The surface covered by the binder was a mostly helical face of a bacterial Smr domain-containing protein. One target helix supplied much of it, mixing hydrophobic and charged side chains, with a second helical stretch and part of a strand alongside. All structures and binding outcomes described here came from a model, and none was measured.

Target sequence: MRRPAVPPPLAALDRRLAQRLSRGQLEPDARLDLHGDGLEVARMKLFHFIEAQRRAGSRLILVITGKGASPFARHTLHGVGFFHAPEREGRLRREVPNWLHEVHFRDHVSGFQPAHPRHGGGGAYYLRLRRTPQHP

Starting binder, a 74-residue minibinder: MLSRAERERRRRAQEEFFSMISRLAELIKRGEREEARRLYREMKRFVRENSEFVIDYRSFSRFMRDRYGDFLER

The predicted pose of the binder on its target:
Amino acid sequence: MRRPAVPPPLAALDRRLAQRLSRGQLEPDARLDLHGDGLEVARMKLFHFIEAQRRAGSRLILVITGKGASPFARHTLHGVGFFHAPEREGRLRREVPNWLHEVHFRDHVSGFQPAHPRHGGGGAYYLRLRRTPQHP
Amino acid sequence: MLSRAERERRRRAQEEFFSMISRLAELIKRGEREEARRLYREMKRFVRENSEFVIDYRSFSRFMRDRYGDFLER
Repeated sequence: MRRPAVPPPLAALDRRLAQRLSRGQLEPDARLDLHGDGLEVARMKLFHFIEAQRRAGSRLILVITGKGASPFARHTLHGVGFFHAPEREGRLRREVPNWLHEVHFRDHVSGFQPAHPRHGGGGAYYLRLRRTPQHP
Repeated sequence: MLSRAERERRRRAQEEFFSMISRLAELIKRGEREEARRLYREMKRFVRENSEFVIDYRSFSRFMRDRYGDFLER
């Protein structure tokens, strides 16, 4: 018998919503920029931003992680020799989906999708927030 | 219906809270238990005073304890 209120798994966004997001036709209710933050800082900021936004009634937010691919290999003069930093700096982009699958995040987030280029493309995600719990 | 002053206040509160998050993460990384616990108490008070974006104290506490509970409780 299932006793604790385990949140549902993440699900694909509604098809109509996903199409509008893919076409850049919707504006997020709020945005959070995590690029440049360390993983632990970003994880804490993300959780608290999601919770605050859900309580404020937001249903769609934009989370900017950065692509990790554009730290300019052309700036090898910084002494980083053989610098192909893109994959090294893509950790936030890779980790955010993993965090969203965790229970704490699934309590508030029902699904996510890469952002349209006008909102950051592969360096950002749309997150769909669950409805605010209004039933005491 | 939020005034410009109210929106600015909320923005500053969020920025200050995120600054506290950054400081706490660094203290935990360095093993600075007493300072981290003091800051954590300050952050809990800050949440109560700025309920517009972090108003569920139990959710905040539970999230932090699941990952840092041993460090923050001792």

The binder met this face with its first helix, its third helix and the loop leading into the third. Each step made one substitution in the current lead, the best design up to that point, and was compared with it.

## Step 1: p.Phe63His

The predicted affinity conferred by p.Phe63His trailed that of the current lead. Phe63, on the binder's third helix, had nestled among target Arg43, Met44, Phe47, His104 and Phe105. Histidine kept Phe47 and both touched and hydrogen-bonded to target His48, but lost the rest of that pocket. Binder Phe60 also left His48, and binder Asp66 lost its hydrogen bond to His104. The smaller, more polar ring probably suited this largely hydrophobic site less well, and the starting design remained the lead.

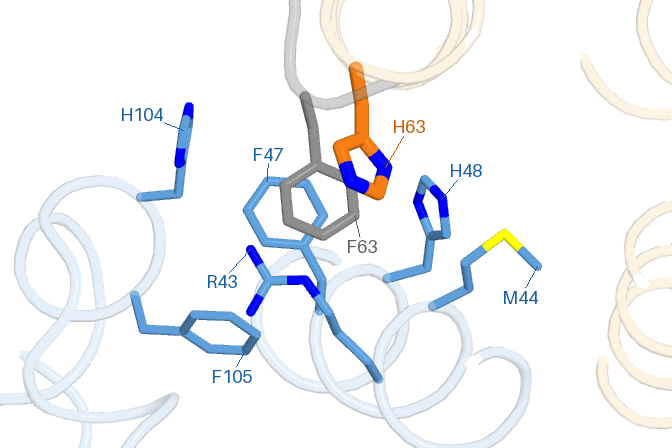
Close-up of p.Phe63His with target Arg43, Met44, Phe47, His48, His104 and Phe105, showing the old side chain in gray, the new one in orange and the target's residues in blue. Each close-up shows one of several predicted models, with close polar atoms joined by dashes; the text counts only contacts that most of the models share.

## Step 2: p.Ser22Glu

Once p.Ser22Glu was introduced, the modelled interaction between binder and target strengthened. Ser22, on the binder's first helix, had only grazed target Val41 and Lys45. The longer glutamate lay against Lys45 and formed a salt bridge with it. That pairing apparently outweighed the cost of bringing a negative charge near target Asp37, and the variant became the current lead.

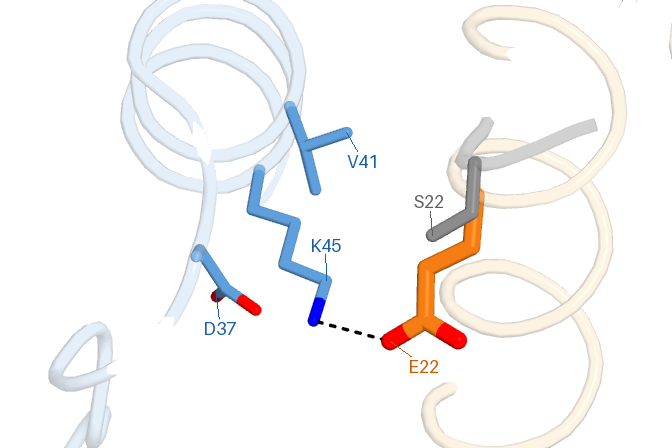
Close-up of p.Ser22Glu with target Asp37, Val41 and Lys45.

## Step 3: p.Glu22Ile

With p.Glu22Ile, the prediction was a worse binder. Isoleucine still rested against target Lys45 and removed the like-charge encounter with target Asp37, but it could not form the salt bridge. Together with the previous step, this suggested that the charge pairing at binder position 22 mattered beyond simple contact with the lysine. Glu22 was kept.

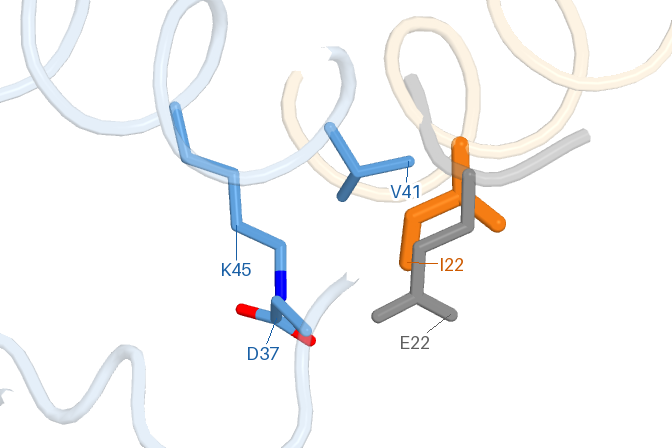
Close-up of p.Glu22Ile with target Asp37, Val41 and Lys45.

## Step 4: p.Phe63Asp

The computed affinity with p.Phe63Asp fell below that of the current lead. Binder Phe63 had contacted target Arg43, Met44, Phe47, His48, His104 and Phe105, whereas aspartate merely brushed Met44 and His48. Binder Arg67 gained contact with Met44 but lost its salt bridge to target Glu40. Binder Asp66 lost its hydrogen bond to His104, and binder Ile21 came away from target Lys45. As with histidine, a smaller, more polar side chain seemed unable to fill the pocket, so Phe63 stayed.

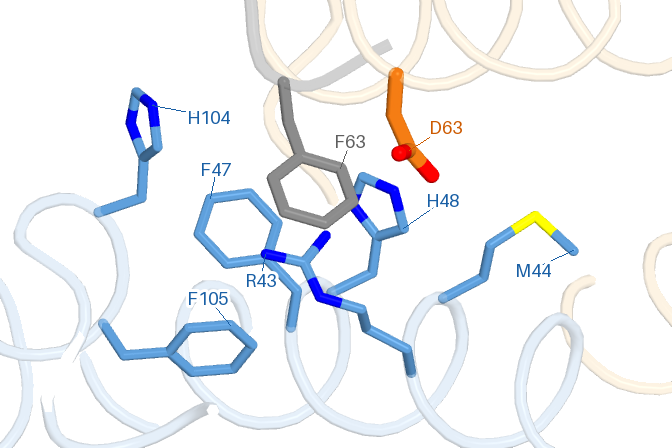
Close-up of p.Phe63Asp with target Arg43, Met44, Phe47, His48, His104 and Phe105.

## Step 5: p.Arg10Met

After p.Arg10Met was introduced, the predicted interaction persisted essentially unaltered. Arg10, early in the binder's first helix, had made only glancing contact with target Ala56. Methionine settled against target Ala52 and Ala56, while binder Tyr68 gained a contact with target Glu40. A nonpolar chain is a reasonable partner for alanines, but this small patch at the edge of the site seemed to offer little. The substitution was not kept.

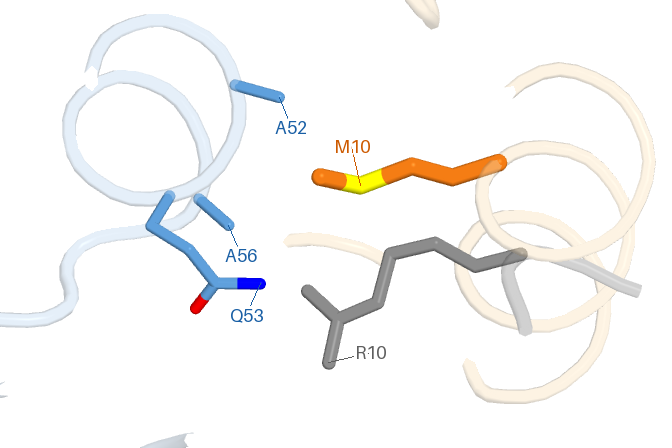
Close-up of p.Arg10Met with target Ala52, Gln53 and Ala56.

## Step 6: p.Val54Phe

The substitution p.Val54Phe gave a better binder in the model. Val54, in the binder's loop before the third helix, had skimmed target His48 and Ala52, and phenylalanine made similarly faint contact with target Arg55. These contacts did not explain the gain. The larger ring may have changed how the loop sat, but that was conjecture. The variant, carrying Glu22 and Phe54, became the current lead.

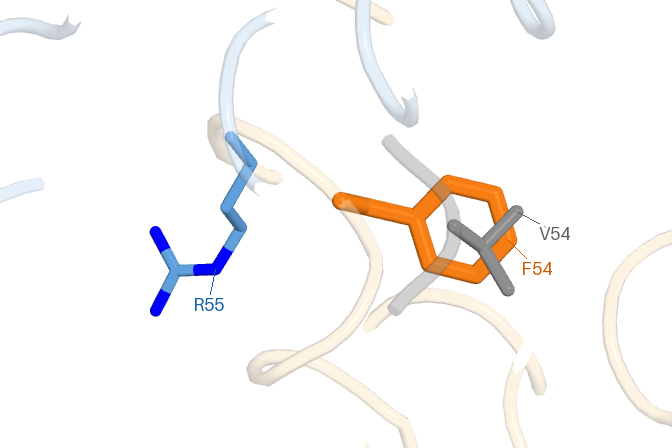
Close-up of p.Val54Phe with target Arg55, the old binder laid onto the new pose.

## Step 7: p.Ile21Gln

The predicted affinity conferred by p.Ile21Gln fell far short of the current lead's. Ile21, on the binder's first helix, had sat against target Val41, Met44 and Lys45. The glutamine variant could not be placed reliably on the target, so its contacts were unknown. A polar amide was plausibly a poor match for a surface formed by valine, methionine and the hydrocarbon stem of lysine. Ile21 was retained.

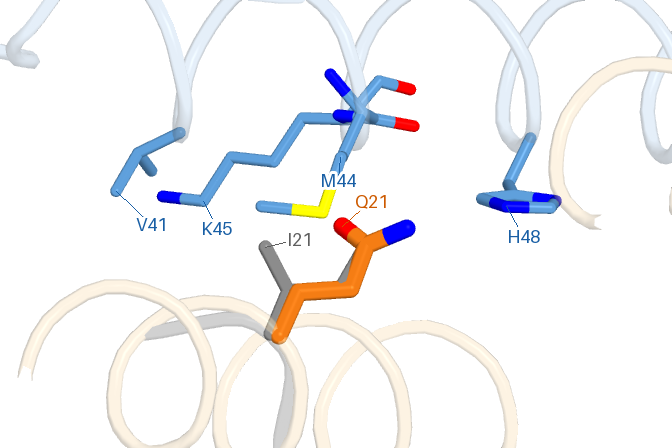
Close-up of p.Ile21Gln with target Val41, Met44, Lys45 and His48, the variant laid onto the earlier design's pose.

## Step 8: p.Phe17Gly

Once p.Phe17Gly was introduced, the computed interaction weakened. The ring of Phe17, on the binder's first helix, had leaned on target His48, which glycine scarcely reached. Binder Ile21 picked up contact with His48, evidently without making up the difference. The loss could have reflected the missing ring, glycine's tendency to destabilize helices, or both. The lead was unchanged.

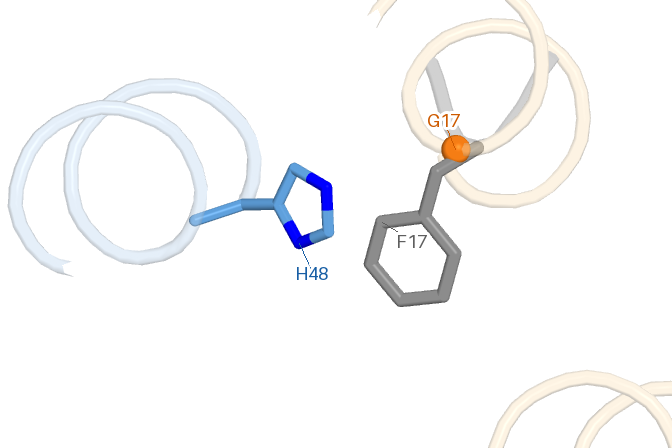
Close-up of p.Phe17Gly with target His48.

## Step 9: p.Ile21Phe

For p.Ile21Phe, the model returned a worse binder. Where isoleucine had met target Val41, Met44 and Lys45, phenylalanine met Glu40, Val41 and Met44, and the binder shifted on the target. Binder Phe17 left target His48, and binder Phe18 left target Leu32 and Phe49, both moving onto Met44. Binder Glu22 gained contact with Val41. The bulkier ring appeared to displace the first helix. Read alongside the glutamine result, this suggested that position 21 needed the right size as well as hydrophobicity, and isoleucine stayed.

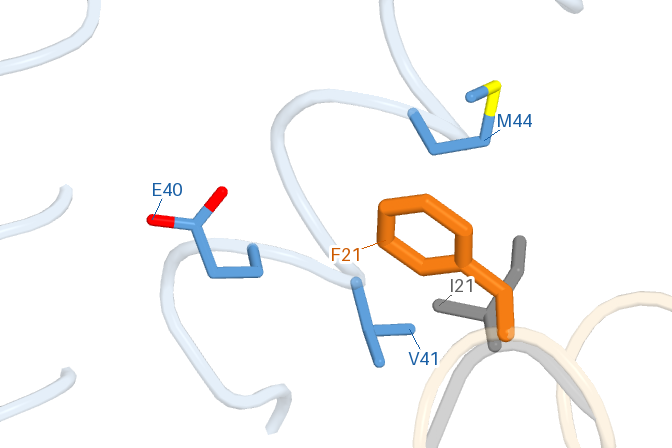
Close-up of p.Ile21Phe with target Glu40, Val41 and Met44, the old binder laid onto the new pose.

## Step 10: p.Ile55Ala

The modelled affinity conferred by p.Ile55Ala roughly equalled that of the current lead. Ile55, in the binder's loop, had been only loosely in touch with target Glu51 and Arg55, and alanine tucked against Glu51. With the isoleucine so little engaged in this design, trimming it probably removed little of value. The substitution was not carried forward.

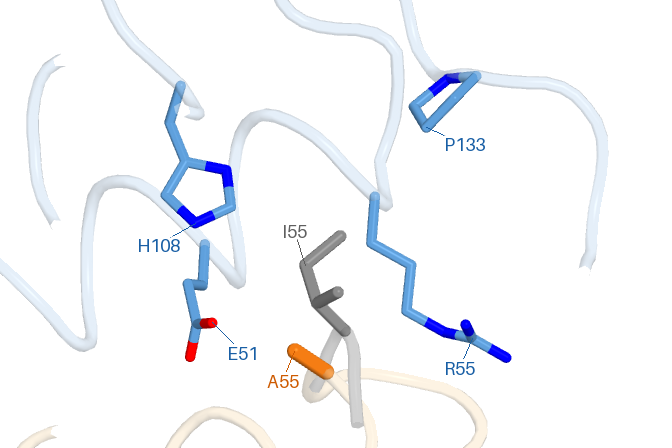
Close-up of p.Ile55Ala with target Glu51, Arg55, His108 and Pro133.

## Step 11: p.Ile55Val

With p.Ile55Val in place, the predicted interaction stayed about the same. Like alanine, valine rested against target Glu51, replacing the isoleucine's faint contacts with target Glu51 and Arg55. In this version of the binder's loop, the size of the nonpolar side chain seemed to matter little. The current lead kept Ile55.

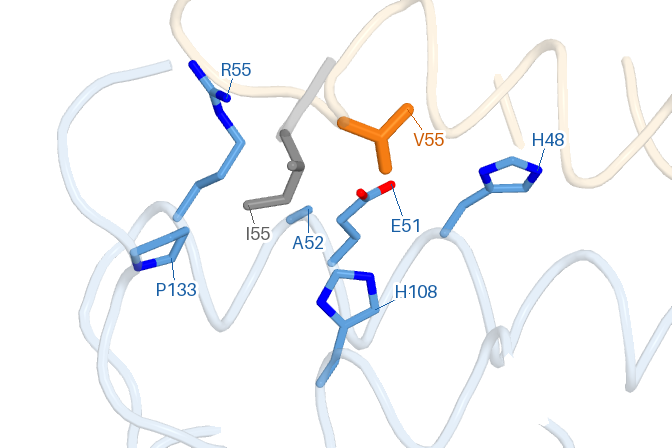
Close-up of p.Ile55Val with target His48, Glu51, Ala52 and Arg55.

## Step 12: p.Asp56Ser

The prediction for p.Asp56Ser was a better binder. In the starting design, binder Asp56 had formed a salt bridge with target Arg55 while sitting close to the like charge of target Glu51. In the current lead it did no more than graze Glu51. Serine hydrogen-bonded to Glu51 through both its side chain and the backbone. Next door, binder Ile55 gained contact with target Ala52 and a backbone hydrogen bond to target Arg55. Replacing an acid with a small hydrogen-bond donor likely let the loop settle closer to the target. The variant, with Glu22, Phe54 and Ser56, became the current lead.

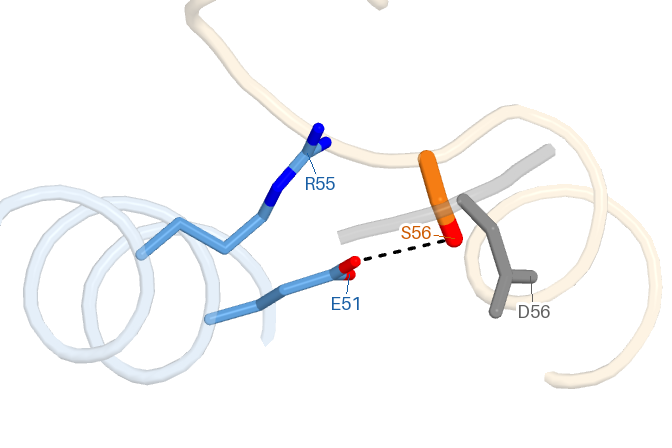
Close-up of p.Asp56Ser with target Glu51 and Arg55.

## Step 13: p.Leu2Phe

The affinity expected from p.Leu2Phe was on a par with that of the current lead. Leu2, at the binder's amino terminus, had made no lasting contact with the target, whereas phenylalanine reached target Ala56. As in step 5, extra nonpolar contact at this edge seemed to add little, and the substitution was set aside.

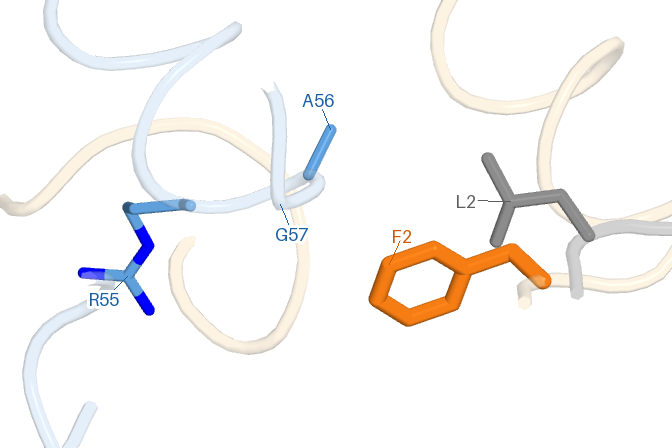
Close-up of p.Leu2Phe with target Arg55, Ala56 and Gly57.

## Step 14: p.Phe18Leu

Once p.Phe18Leu was introduced, the modelled interaction weakened sharply. Phe18, on the binder's first helix, had spanned target Leu32, Lys45 and Phe49, and leucine held on to Lys45 alone. Binder Ile21 traded target Val41 for His48, binder Ala25 met Val41, and binder Ile55 lost target His48 and Ala52. Although hydrophobic, leucine apparently lacked the reach and flat face needed to engage Leu32 and Phe49. Phe18 was retained.

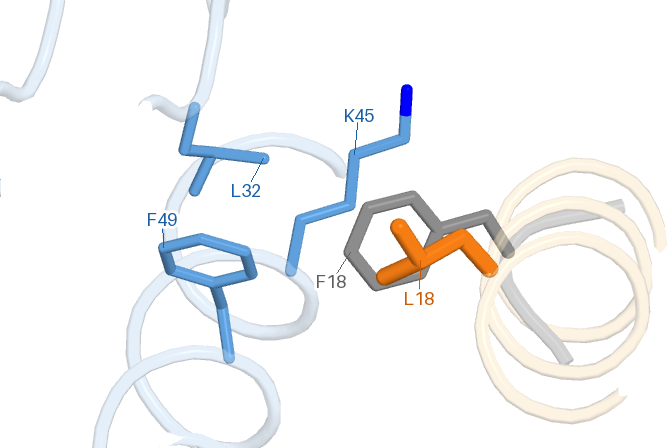
Close-up of p.Phe18Leu with target Leu32, Lys45 and Phe49.

## Step 15: p.Ile55Ala

Made in the lead carrying Ser56, p.Ile55Ala gave a worse binder in the model. Binder Ile55 by now lay against target His48, Glu51 and Ala52 and formed a backbone hydrogen bond with target Arg55. Alanine kept only the Glu51 contact. Binder Ser56 lost its backbone hydrogen bond to Glu51, and binder Phe60 left His48. Binder Phe54 moved from Ala52 to His48 and took up a backbone hydrogen bond with Arg55, while binder Phe18 also gained His48.

The same substitution had been neutral in step 10, when the binder still had Asp56. The likely reason was that Ser56 had drawn the isoleucine into the interface, giving it something to lose. Ile55 stayed.

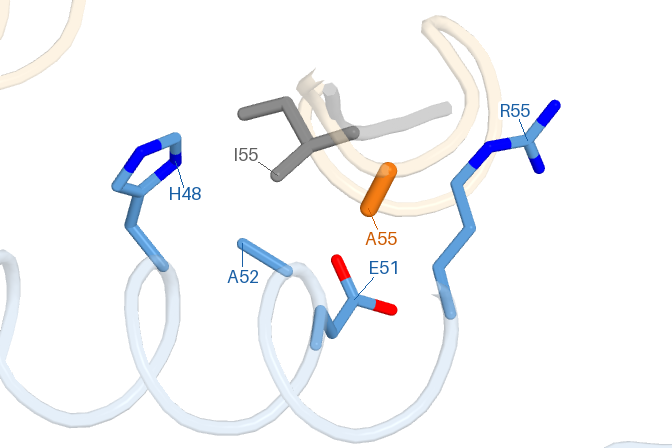
Close-up of p.Ile55Ala with target His48, Glu51, Ala52 and Arg55.

## Step 16: p.Arg10Met

The predicted affinity conferred by p.Arg10Met again roughly matched that of the current lead. Binder Arg10 now rested against target Ala56, and methionine simply took over that contact. The position appeared to accept either long side chain, charged or not, and the lead was unchanged.

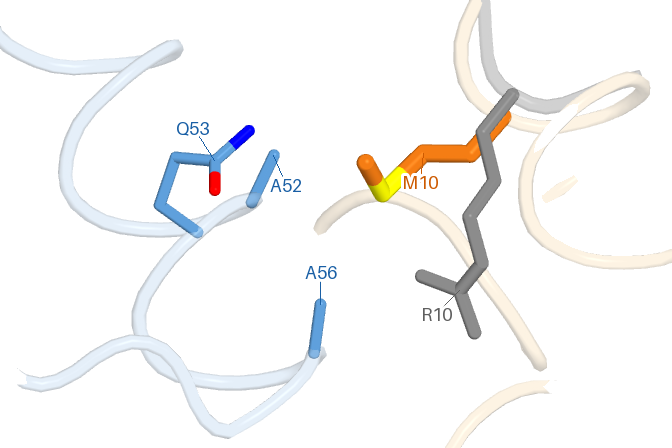
Close-up of p.Arg10Met with target Ala52, Gln53 and Ala56.

## The resulting design

The best design overall was the lead from step 12, p.Ser22Glu + p.Val54Phe + p.Asp56Ser. It was predicted to bind far better than the starting design, and its interface was modelled with confidence.

Final sequence: MLSRAERERRRRAQEEFFSMIERLAELIKRGEREEARRLYREMKRFVRENSEFFISYRSFSRFMRDRYGDFLER

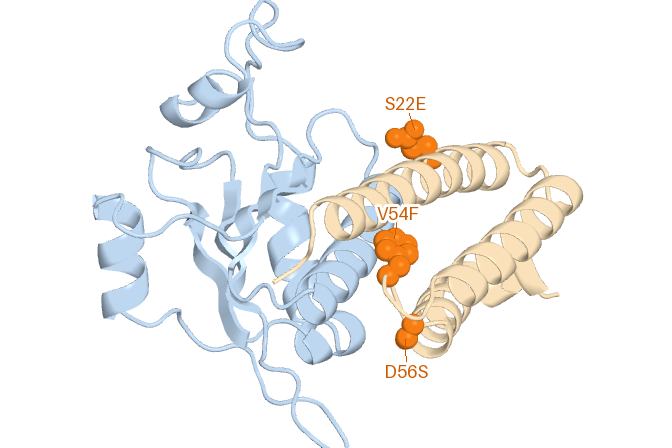
The whole final complex, with the target in pale blue, the binder in pale orange and the side chains that differ from the start as orange spheres.

## What this target wants from a binder

The predictions favored a hydrophobic core with well-fitted side chains. On the binder's first helix, that meant Phe18 reaching target Leu32 and Phe49, a medium-sized aliphatic residue at position 21 against target Val41, Met44 and Lys45, and Phe17 on target His48. On the third helix, it meant Phe63 in the pocket lined by target Met44, Phe47, His104 and Phe105.

Around that core, they favored glutamate at binder position 22 to pair with target Lys45, and a small, neutral hydrogen-bond donor at binder position 56 facing target Glu51. With that serine present, binder position 55 did better with isoleucine than alanine. Phenylalanine was preferred to valine at binder position 54 and touched target Ala52 in the final design, though the reason for its benefit remained unclear. Polar links from binder Ser59 to target Glu51, Asp66 to target His104, and Arg67 and Tyr68 to target Glu40 appeared in both the starting and final designs, but those binder positions were never varied.

The predictions disfavored polar replacements at binder positions 21 and 63, extra bulk at 21, smaller side chains at 17 and 18, and an acid at 56 beside target Glu51. Added hydrophobic contact near target Ala56, from binder positions 2 or 10, brought no clear predicted benefit.